Substitutions in an antibody Fv against a sigma-70 region 2 domain-containing protein

The target is an RNA polymerase sigma-70 region 2 domain-containing protein from bacterium HR14.

Target sequence: MDIGVELLETLERLFERAKRICLKKGLNEQDAEDCAAEVRLHLLLHLQRGGLISYAYFLHVLRGCLADFWNSQLPTVPLEVADLCGGGSHSPSWN

Starting Fv, with VH and VL each numbered sequentially: VH: QVQLQESGPGLVKPSQTLSLTCTVSAYSISSGEFWNWIRQHPGKGLEWIGYINNRGNTIYNPSLKSRVTISRDTSKNQFSLKLSSVTAADTAVYYCARQDVLTDIDSWGQGTTLTVSS VL: DIQMTQSPSSLSASVGDRVTITCRASQNIYSRLAWYQQKPGKVPKPLIYSASYLQSGVPSRFSGSGSGTDFTLTISSLQPEDVATYFCHQFNPYSSTFGAGTKLELK

The predicted pose of the binder on its target:
């Protein structure tokens, strides 16, 4: 699917909006950017499949990406593996 | 539109275990939301008990953690609360609720009253 | 552990008054704050999410503001149906805390 200049500008604007929302939810700069990048990727793939982007669809995608981040803050890794990965999987990048 | 309904005994004796079930209709509990138990003491505010997420992970209020277990049965689309060693202080209306990461709690059950009495 | 201090605990106001209710968090919660309305004998109803965004179907006389630790719910012109108890709520992956509530009564 051919992505025009106007759609690319829309994706950039929605990336910035997603990042701002993530920062307001307390994600640090890197995590907010990563979450927003994941949102942009999902929207781009949706467009490439011939889909349309509405604000409601944007929020649906953002909701999924944020939920994935929130769930990643929960301890699901054994303690010894968490120590190898930088001192604990349940230490939040939150704040 | 999602509907949540609490069920349980209504009356429990001190030292027993309270067991409540939330039946969810028109929405799968395996979807990406957080499934909460919240209670409200007579004439008072709301107290969060804990949640179970769409992956089955649980987080509990630290003040209740030693007495609380939240579980789910995805085949019945239900999640449940067990609160052990109850006292009169556990008398409250108990709500189940769906929580969304963006809009916070968006759906509440009707609540079920639990009385702890000898 | 995040504490939410809500004030006032109760207030009385007349129809048409501007009403302000506040919540203070014991630590920075960014904009992770929601407001709920509970009428007597009813379940809580969502009003505001993310500090300032109006829930669907909520009258525009309701607004929220603040970030960090200090948050405000405002009713620009009180209506009789706004008599209720109002709660703030914060949530992160490990913690969920309600304010103690503000009982709003009509003069």
């Amino acid at each position: 699917m051919d992505i025009g200049v106007e759609l690319l500008e829309t994706l950039e604007r929605l990336f910035e909006r997603a990042k701002r929302i993530c920062l307001k939810k307390g994600l640090n700069e890197q995590d907010a950017e990563d979450c927003a990048a994941e949102v942009r990727l999902h929207l781009l793939l949706h467009l490439q499949r011939g889909g349309l982007i509405s604000y409601a669809y944007f929020l649906h995608v953002l909701r999924g990406c944020l939920a994935d981040f929130w769930n990643s803050q929960l301890p699901t890794v054994p303690l010894e593996v968490a120590d190898l990965c930088g001192g604990g999987s349940h230490s939040p990048s939150w704040n | 539109q999602v509907q949540l309904q609490e069920s349980g005994p209504g009356l429990v004796k001190p030292s027993q275990t309270l067991s409540l079930t939330c039946t969810v209709s028109a929405y799968s509990i395996s979807s990406g939301e957080f499934w909460n138990w919240i209670r409200q003491h007579p004439g008072k505010g709301l107290e969060w008990i804990g949640y179970i997420n769409n992956r089955g992970n649980t987080i509990y209020n630290p003040s209740l953690k030693s007495r609380v277990t939240i579980s789910r049965d995805t085949s019945k689309n239900q999640f449940s609360l067990k609160l052990s060693s109850v006292t009169a202080a556990d008398t409250a209306v108990y709500y189940c609720a769906r929580q969304d990461v963006l809009t916070d709690i968006d759906s509440w059950g009707q609540g079920t009253t639990l009385t702890v009495s000898s | 552990d995040i504490q939410m201090t809500q004030s006032p605990s109760s207030l009385s106001a007349s129809v048409g008054d501007r009403v302000t209710i506040t919540c203070r968090a014991s630590q920075n919660i960014y904009s992770r704050l929601a407001w709920y309305q509970q009428k007597p004998g009813k379940v809580p109803k969502p009003l505001i999410y993310s500090a300032s965004y109006l829930q669907s179907g909520v009258p525009s006389r309701f607004s929220g503001s603040g970030s960090g630790t200090d948050f405000t719910l405002t009713i620009s012109s009180l209506q009789p149906e706004d008599v209720a108890t109002y709660f703030c709520h914060q949530f992160n992956p490990y913690s969920s805390t309600f304010g103690a509530g503000t009982k709003l009564e009509l003069k």

All structures and binding changes described here are computed predictions, not measurements.

Mutant 1. From what the model says, glutamine in place of VH Asp100 likely diminishes binding greatly. In the starting design this CDR-H3 aspartate lies against target Arg63 and forms a salt bridge with it. Glutamine is longer and neutral, and the mutant cannot be placed reliably on the target. The lost charge, the added length or both may be responsible. The starting design stays.

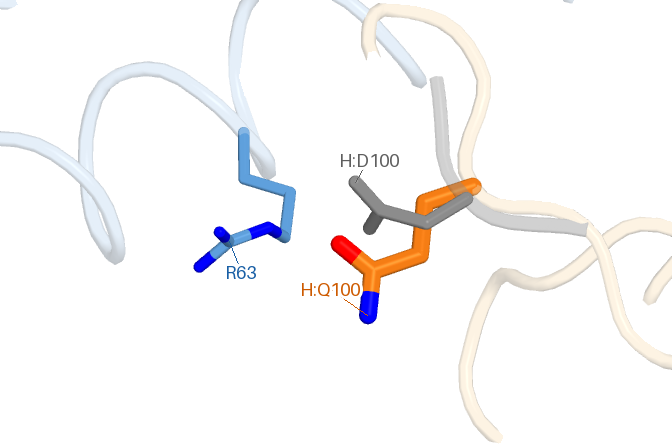
Glutamine in place of VH Asp100 near target Arg63, overlaid on the earlier pose, with the old side chain gray, the new one orange and target residues blue. Dashes in these pictures mark polar contacts in a single prediction; some don't hold up in repeat predictions, and the text doesn't count them.

Mutant 2. With tyrosine in place of VH Phe34 and leucine in place of VL Arg32, the predicted association seems to deteriorate sharply. Phe34 in CDR-H1 rests on target Trp70. Arg32 in CDR-L1 hydrogen bonds to the backbone of target Lys25 and lies against Lys25, Trp70 and Trp94. A leucine side chain cannot make that bond, but no dependable complex emerges and neither substitution is tested alone. Both are dropped.

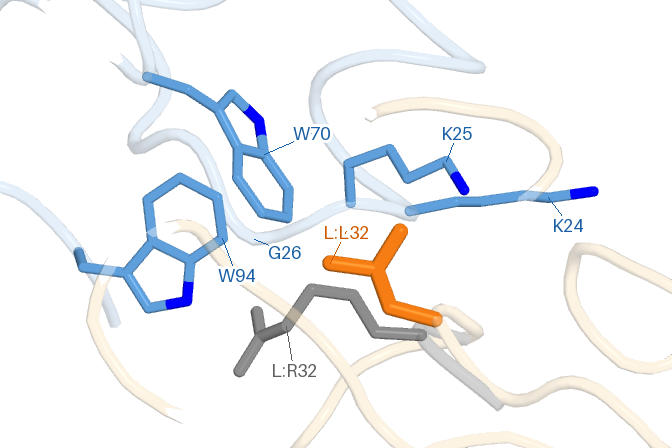
Leucine in place of VL Arg32, overlaid on the earlier pose, with target Lys25, Trp70 and Trp94.

Mutant 3. Here is the call for asparagine in place of VH Arg55 with phenylalanine in place of VH Leu102: predicted binding is far down. Arg55 in CDR-H2 pairs with target Asp68 and touches Asn71. Leu102 in CDR-H3 leans on target Arg63 while its backbone hydrogen bonds to Lys25. The mutant has no settled binding mode, which could reflect the missing charge or a ring too bulky for the leucine's space. The starting design remains the best design so far.

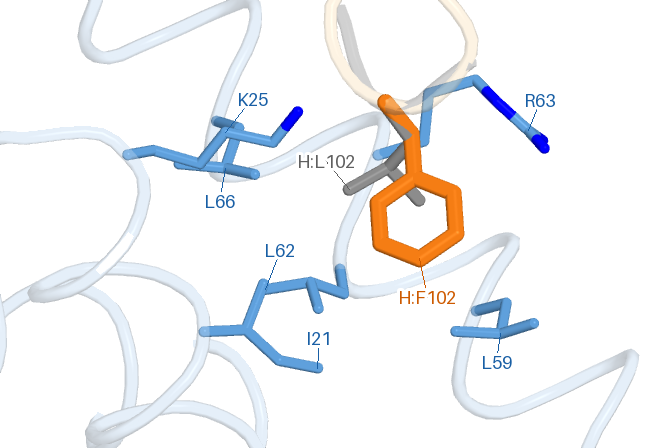
Phenylalanine in place of VH Leu102, with target Lys25, Leu59, Leu62, Arg63 and Leu66.

Mutant 4. With tyrosine in place of VH Phe34 and asparagine in place of VL Tyr94, the binder is expected to gain affinity over the starting design. Tyr34 keeps the ring on target Trp70 and adds a hydrogen bond to Asn71, which its hydroxyl makes possible. In CDR-L3, Tyr94 lies on target Gln73 and Leu74 and bonds to the Gln73 backbone, whereas Asn94 only grazes Leu74. Elsewhere, VL Tyr53 gains a hydrogen bond to target Lys24 and VL Pro93 leaves Gln73.

The new bonds may outweigh the lost packing, though credit belongs to the pair. That Tyr34 is accepted here casts suspicion on VL Leu32 in mutant 2. Both substitutions carry forward as the best design so far.

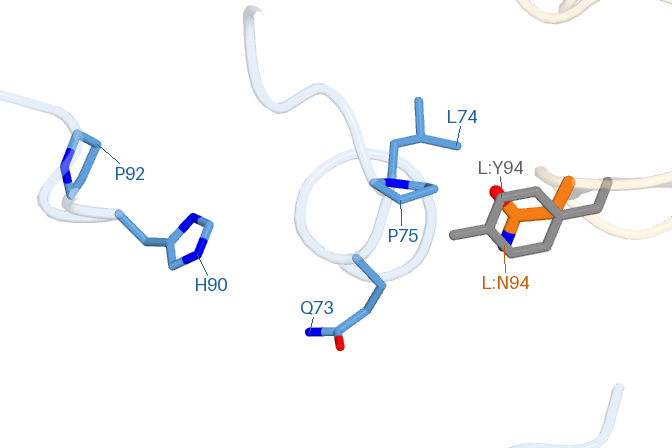
Asparagine in place of VL Tyr94, with target Gln73, Leu74 and Pro75.

Mutant 5. According to the model, tyrosine in place of VH Arg55 with proline in place of VH Leu102 likely weakens binding severely. Arg55 holds the salt bridge to target Asp68. Leu102 now sits among target Leu59, Leu62 and Arg63, with its backbone still bonded to Lys25. Tyrosine removes the charge, while proline shortens the side chain and constrains the loop. The mutant's position is too uncertain to tell which matters, and mutant 4 stays.

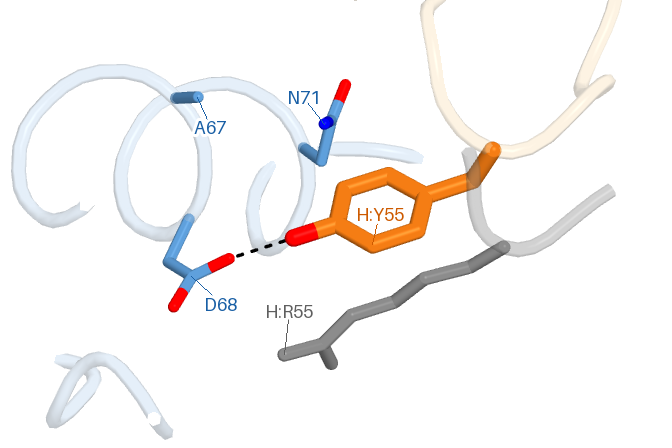
Tyrosine in place of VH Arg55, with target Ala67, Asp68 and Asn71.

Mutant 6. With tryptophan in place of VL Phe91 and threonine in place of VL Pro93, the modelled association seems to worsen greatly. Both original CDR-L3 residues press on target Trp70, and Pro93 also reaches Leu74. A larger ring could crowd the tryptophan, and threonine gives up proline's rigidity. With no trustworthy complex to inspect, these remain conjectures. Neither substitution is kept.

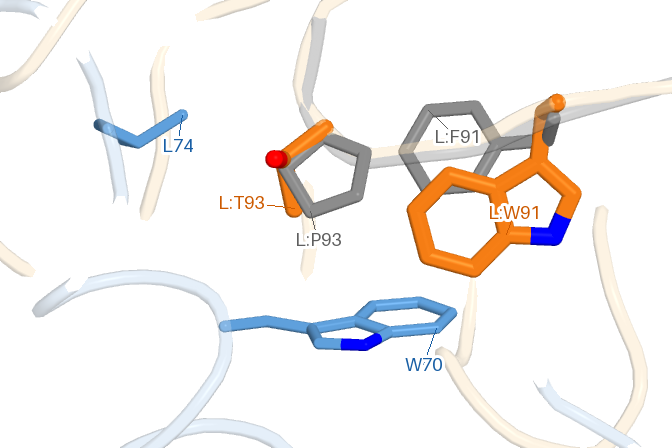
Tryptophan in place of VL Phe91 and threonine in place of VL Pro93, overlaid on the earlier pose, with target Trp70 and Leu74.

Mutant 7. The call for lysine in place of VH Ile59 is that predicted binding is down. The CDR-H2 isoleucine rests against Leu74, in a target loop, while the lysine makes no lasting contact with the target. A flexible, charged side chain is probably a poor partner for this hydrophobic spot. Ile59 stays.

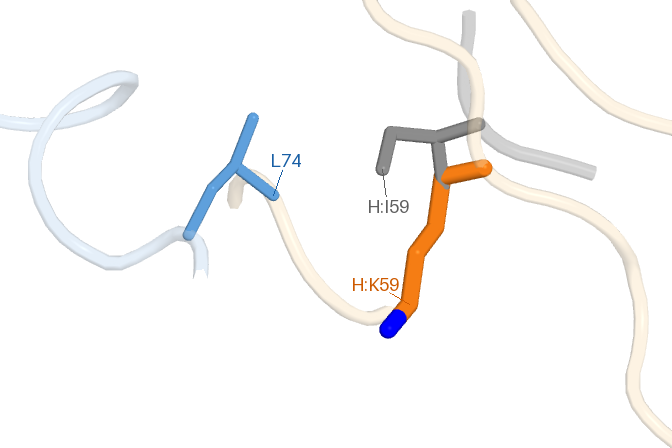
Lysine in place of VH Ile59, with target Leu74.

Mutant 8. With valine in place of VL Pro93, the binder is expected to lose much affinity relative to the best design so far. Valine touches target Trp70 and Leu74 just as proline does, but the Fv shifts on the target and VH Tyr34 loses its packing against Trp70. Proline may therefore matter for the shape it gives CDR-L3, which would also fit the threonine result in mutant 6. Pro93 stays.

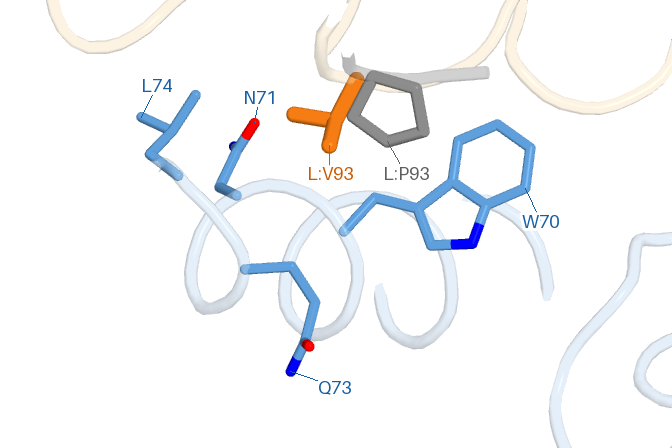
Valine in place of VL Pro93, with target Trp70, Asn71, Gln73 and Leu74.

Mutant 9. Going by the model, glutamate in place of VH Asp100 likely reduces binding drastically. Glutamate keeps the charge that pairs with target Arg63 and adds only a methylene, yet no reliable complex results. Together with mutant 1, this suggests that the site needs aspartate's short reach and that charge alone is insufficient. Asp100 stays.

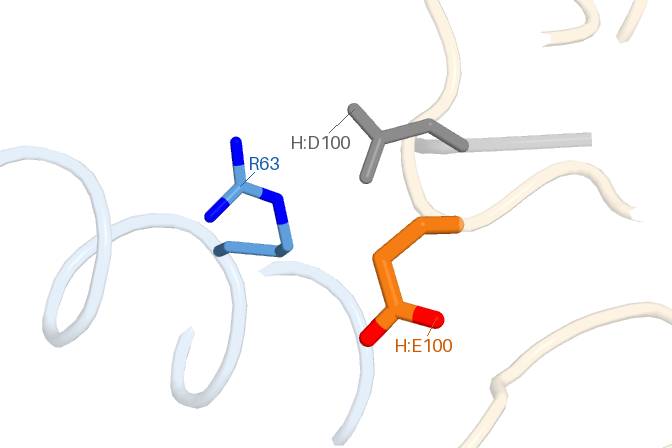
Glutamate in place of VH Asp100, overlaid on the earlier pose, with target Arg63.

Mutant 10. With arginine in place of VH Tyr34 and methionine in place of VH Leu102, the predicted association seems to deteriorate badly. Arginine removes the ring that lies on target Trp70 and the hydroxyl available to Asn71. Methionine remains hydrophobic but lacks the branched shape that leucine sets against target Leu59, Leu62 and Arg63. The mutant's placement is unresolved and the two effects cannot be separated. Mutant 4 stays.

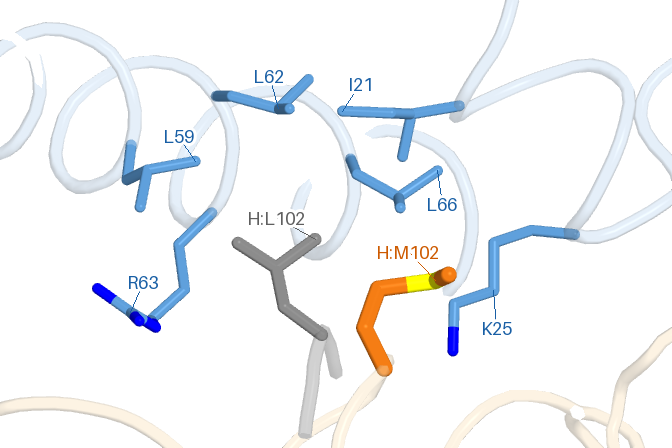
Methionine in place of VH Leu102, overlaid on the earlier pose, with target Leu59, Leu62, Arg63 and Leu66.

Mutant 11. For threonine in place of VH Gly32 with tyrosine in place of VH Val101, the call is that predicted binding is far down. Gly32 in CDR-H1 only brushes target Ala67. Val101 in CDR-H3 nestles among target Arg63, Leu66 and Trp70, with a backbone hydrogen bond to Lys25. Tyrosine could overfill that space, although the mutant yields no credible complex and threonine may contribute. Both are dropped.

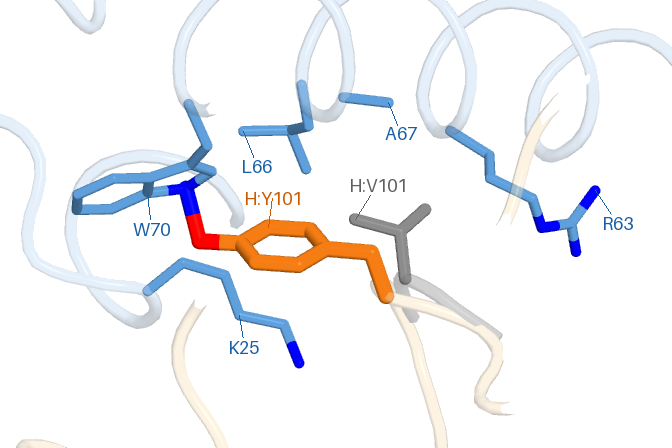
Tyrosine in place of VH Val101, with target Lys25, Arg63, Leu66, Ala67 and Trp70.

Mutant 12. With tyrosine in place of VH Gly32, the binder is expected to gain affinity over the best design so far. Where glycine hardly reaches target Ala67, tyrosine lies against both Gly64 and Ala67. These small residues leave an open stretch of helix surface that a flat ring can plausibly cover. The position evidently has room, which points toward Tyr101 in mutant 11 without clearing threonine. Tyr32 joins VH Tyr34 and VL Asn94 in the best design so far.

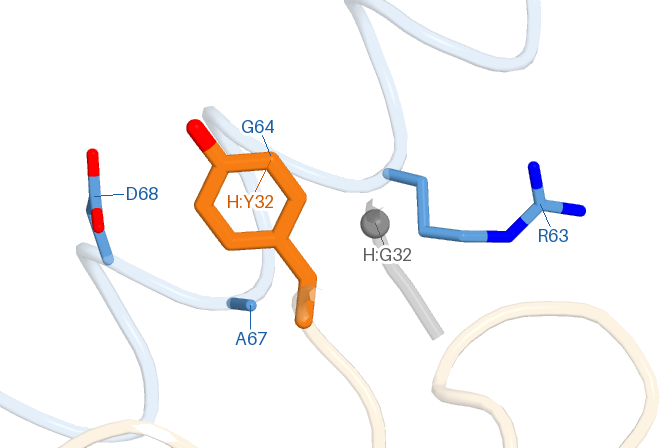
Tyrosine in place of VH Gly32, with target Arg63, Gly64, Ala67 and Asp68.

Mutant 13. From what the model says, tyrosine in place of VL Ser50 likely diminishes binding greatly. The CDR-L2 serine hydrogen bonds to target Lys25. Tyrosine lies against Ile21 and Lys25 but loses that bond. The added packing apparently cannot replace a short polar contact at a lysine that VH and VL both engage. Ser50 stays.

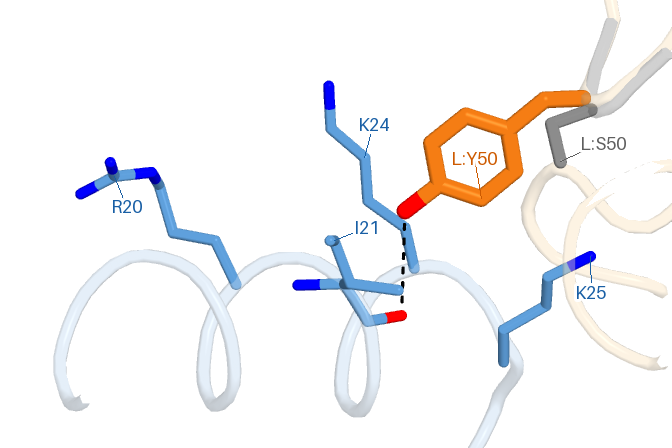
Tyrosine in place of VL Ser50, with target Arg20, Ile21, Lys24 and Lys25.

Mutant 14. With arginine in place of VH Leu102 and isoleucine in place of VL Asn92, the modelled association seems to weaken sharply. Asn92 in CDR-L3 has no persistent target contact at this stage, while Leu102 lies against target Leu59, Leu62 and Arg63. Arginine would bring a positive charge beside those leucines and another arginine. That is a plausible cause, but the mutant finds no clear binding mode and isoleucine could disturb its own loop. Mutant 12 stays.

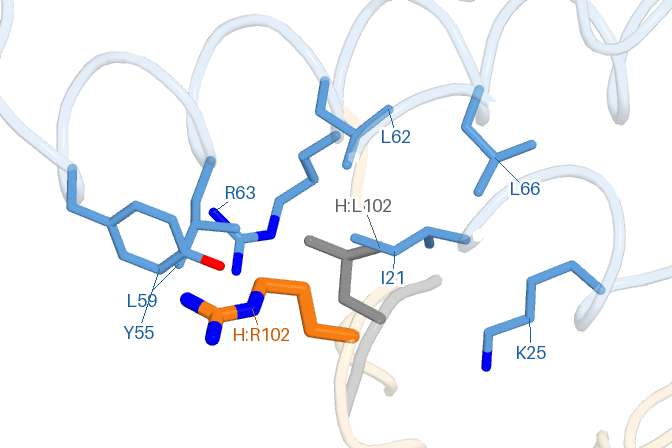
Arginine in place of VH Leu102, overlaid on the earlier pose, with target Lys25, Leu59, Leu62 and Arg63.

Mutant 15. Here is the call for isoleucine in place of VH Asn57 with aspartate in place of VL Tyr30: predicted binding is steeply down. Ile57 in CDR-H2 still touches target Leu74, and Asp30 in CDR-L1 still touches target Gly26. The side-chain chemistry changes but the partners do not, so the contacts do not explain the loss. Neither substitution is kept.

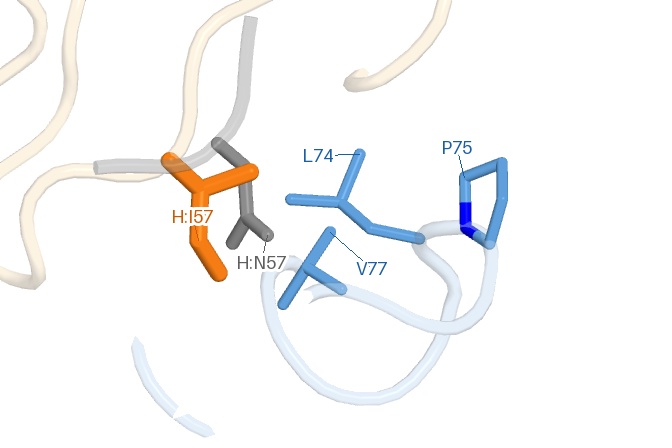
Isoleucine in place of VH Asn57, with target Leu74, Pro75 and Val77.

Mutant 16. With asparagine in place of VH Arg55 and leucine in place of VL Phe91, the binder is expected to gain affinity over the best design so far. Asn55 gives up the salt bridge to target Asp68 and just skims Asn71, and Leu91 retains only slight contact with target Trp70. Elsewhere, VH Tyr32 reaches target His60, VH Tyr51 hydrogen bonds to Trp70 and VH Ile59 meets Pro75. VH Leu102 leaves target Leu62, and VL Arg32 leaves Trp70.

The smaller side chains may let the Fv settle more favorably, though neither can be credited alone. Asn55 also appears in mutant 3, making Phe102 the likelier problem there, albeit in a different background. Both substitutions are kept.

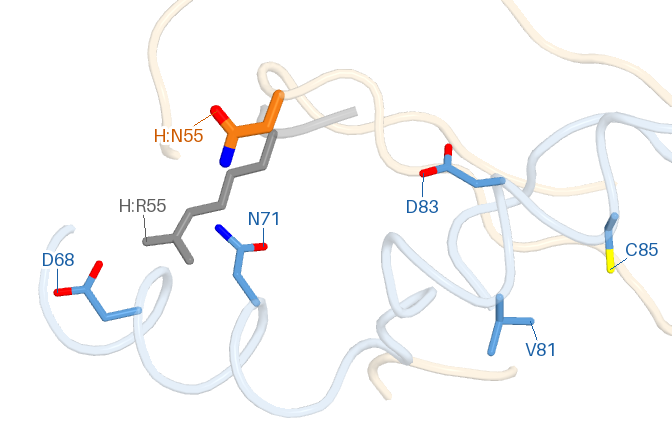
Asparagine in place of VH Arg55, with target Asp68 and Asn71.

Mutant 16 is the best design overall, with a confidently modelled interface and predicted binding far better than at the start. It carries VH Tyr32, Tyr34 and Asn55, and VL Leu91 and Asn94.

Final sequence: VH: QVQLQESGPGLVKPSQTLSLTCTVSAYSISSYEYWNWIRQHPGKGLEWIGYINNNGNTIYNPSLKSRVTISRDTSKNQFSLKLSSVTAADTAVYYCARQDVLTDIDSWGQGTTLTVSS VL: DIQMTQSPSSLSASVGDRVTITCRASQNIYSRLAWYQQKPGKVPKPLIYSASYLQSGVPSRFSGSGSGTDFTLTISSLQPEDVATYFCHQLNPNSSTFGAGTKLELK

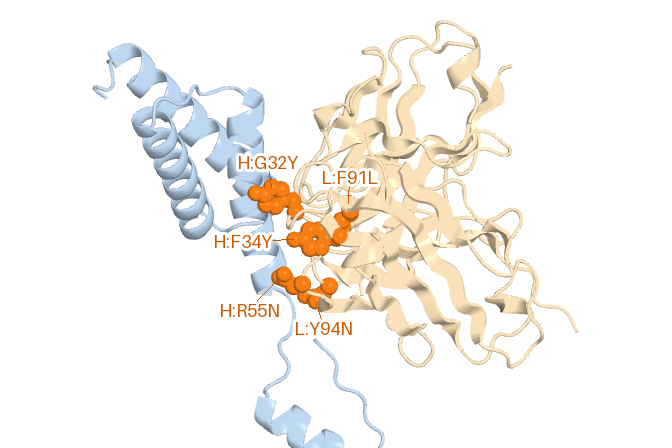
The whole final complex, with the target pale blue, the binder pale orange and the side chains that differ from the start as orange spheres.

The predictions favor a binder that covers the target's helical face from Leu59 to Asn71 while holding the Lys24 to Gly26 segment. On the helix, they favor a short acidic side chain at Arg63 (VH Asp100), compact aliphatic ones against Leu59, Arg63 and Leu66 (VH Val101 and Leu102), and an aromatic ring over Gly64 (VH Tyr32). Around target Trp70 and Asn71, the final model uses tyrosines that both pack and hydrogen bond (VH Tyr34 and Tyr51), with VL Pro93 alongside.

Target Lys25 is served by polar groups: the CDR-H3 backbone, a salt bridge from VH Asp104, and hydrogen bonds from VL Arg32 and Ser50. Target Lys24 bonds to VL Ser31 and Ser52, and the Gln73 backbone to VL Asn94. Target Leu74 and Pro75 suit a hydrophobic partner such as VH Ile59, while the salt bridge to Asp68 appears dispensable.

The predictions argue against lengthening VH Asp100, replacing VL Pro93, putting a bulky ring at VL Ser50 or placing lysine at VH Ile59. Every mutant that alters VH Val101, VH Leu102 or VL Arg32 also fares badly, but each carries a second substitution, so the case for keeping those residues is less direct.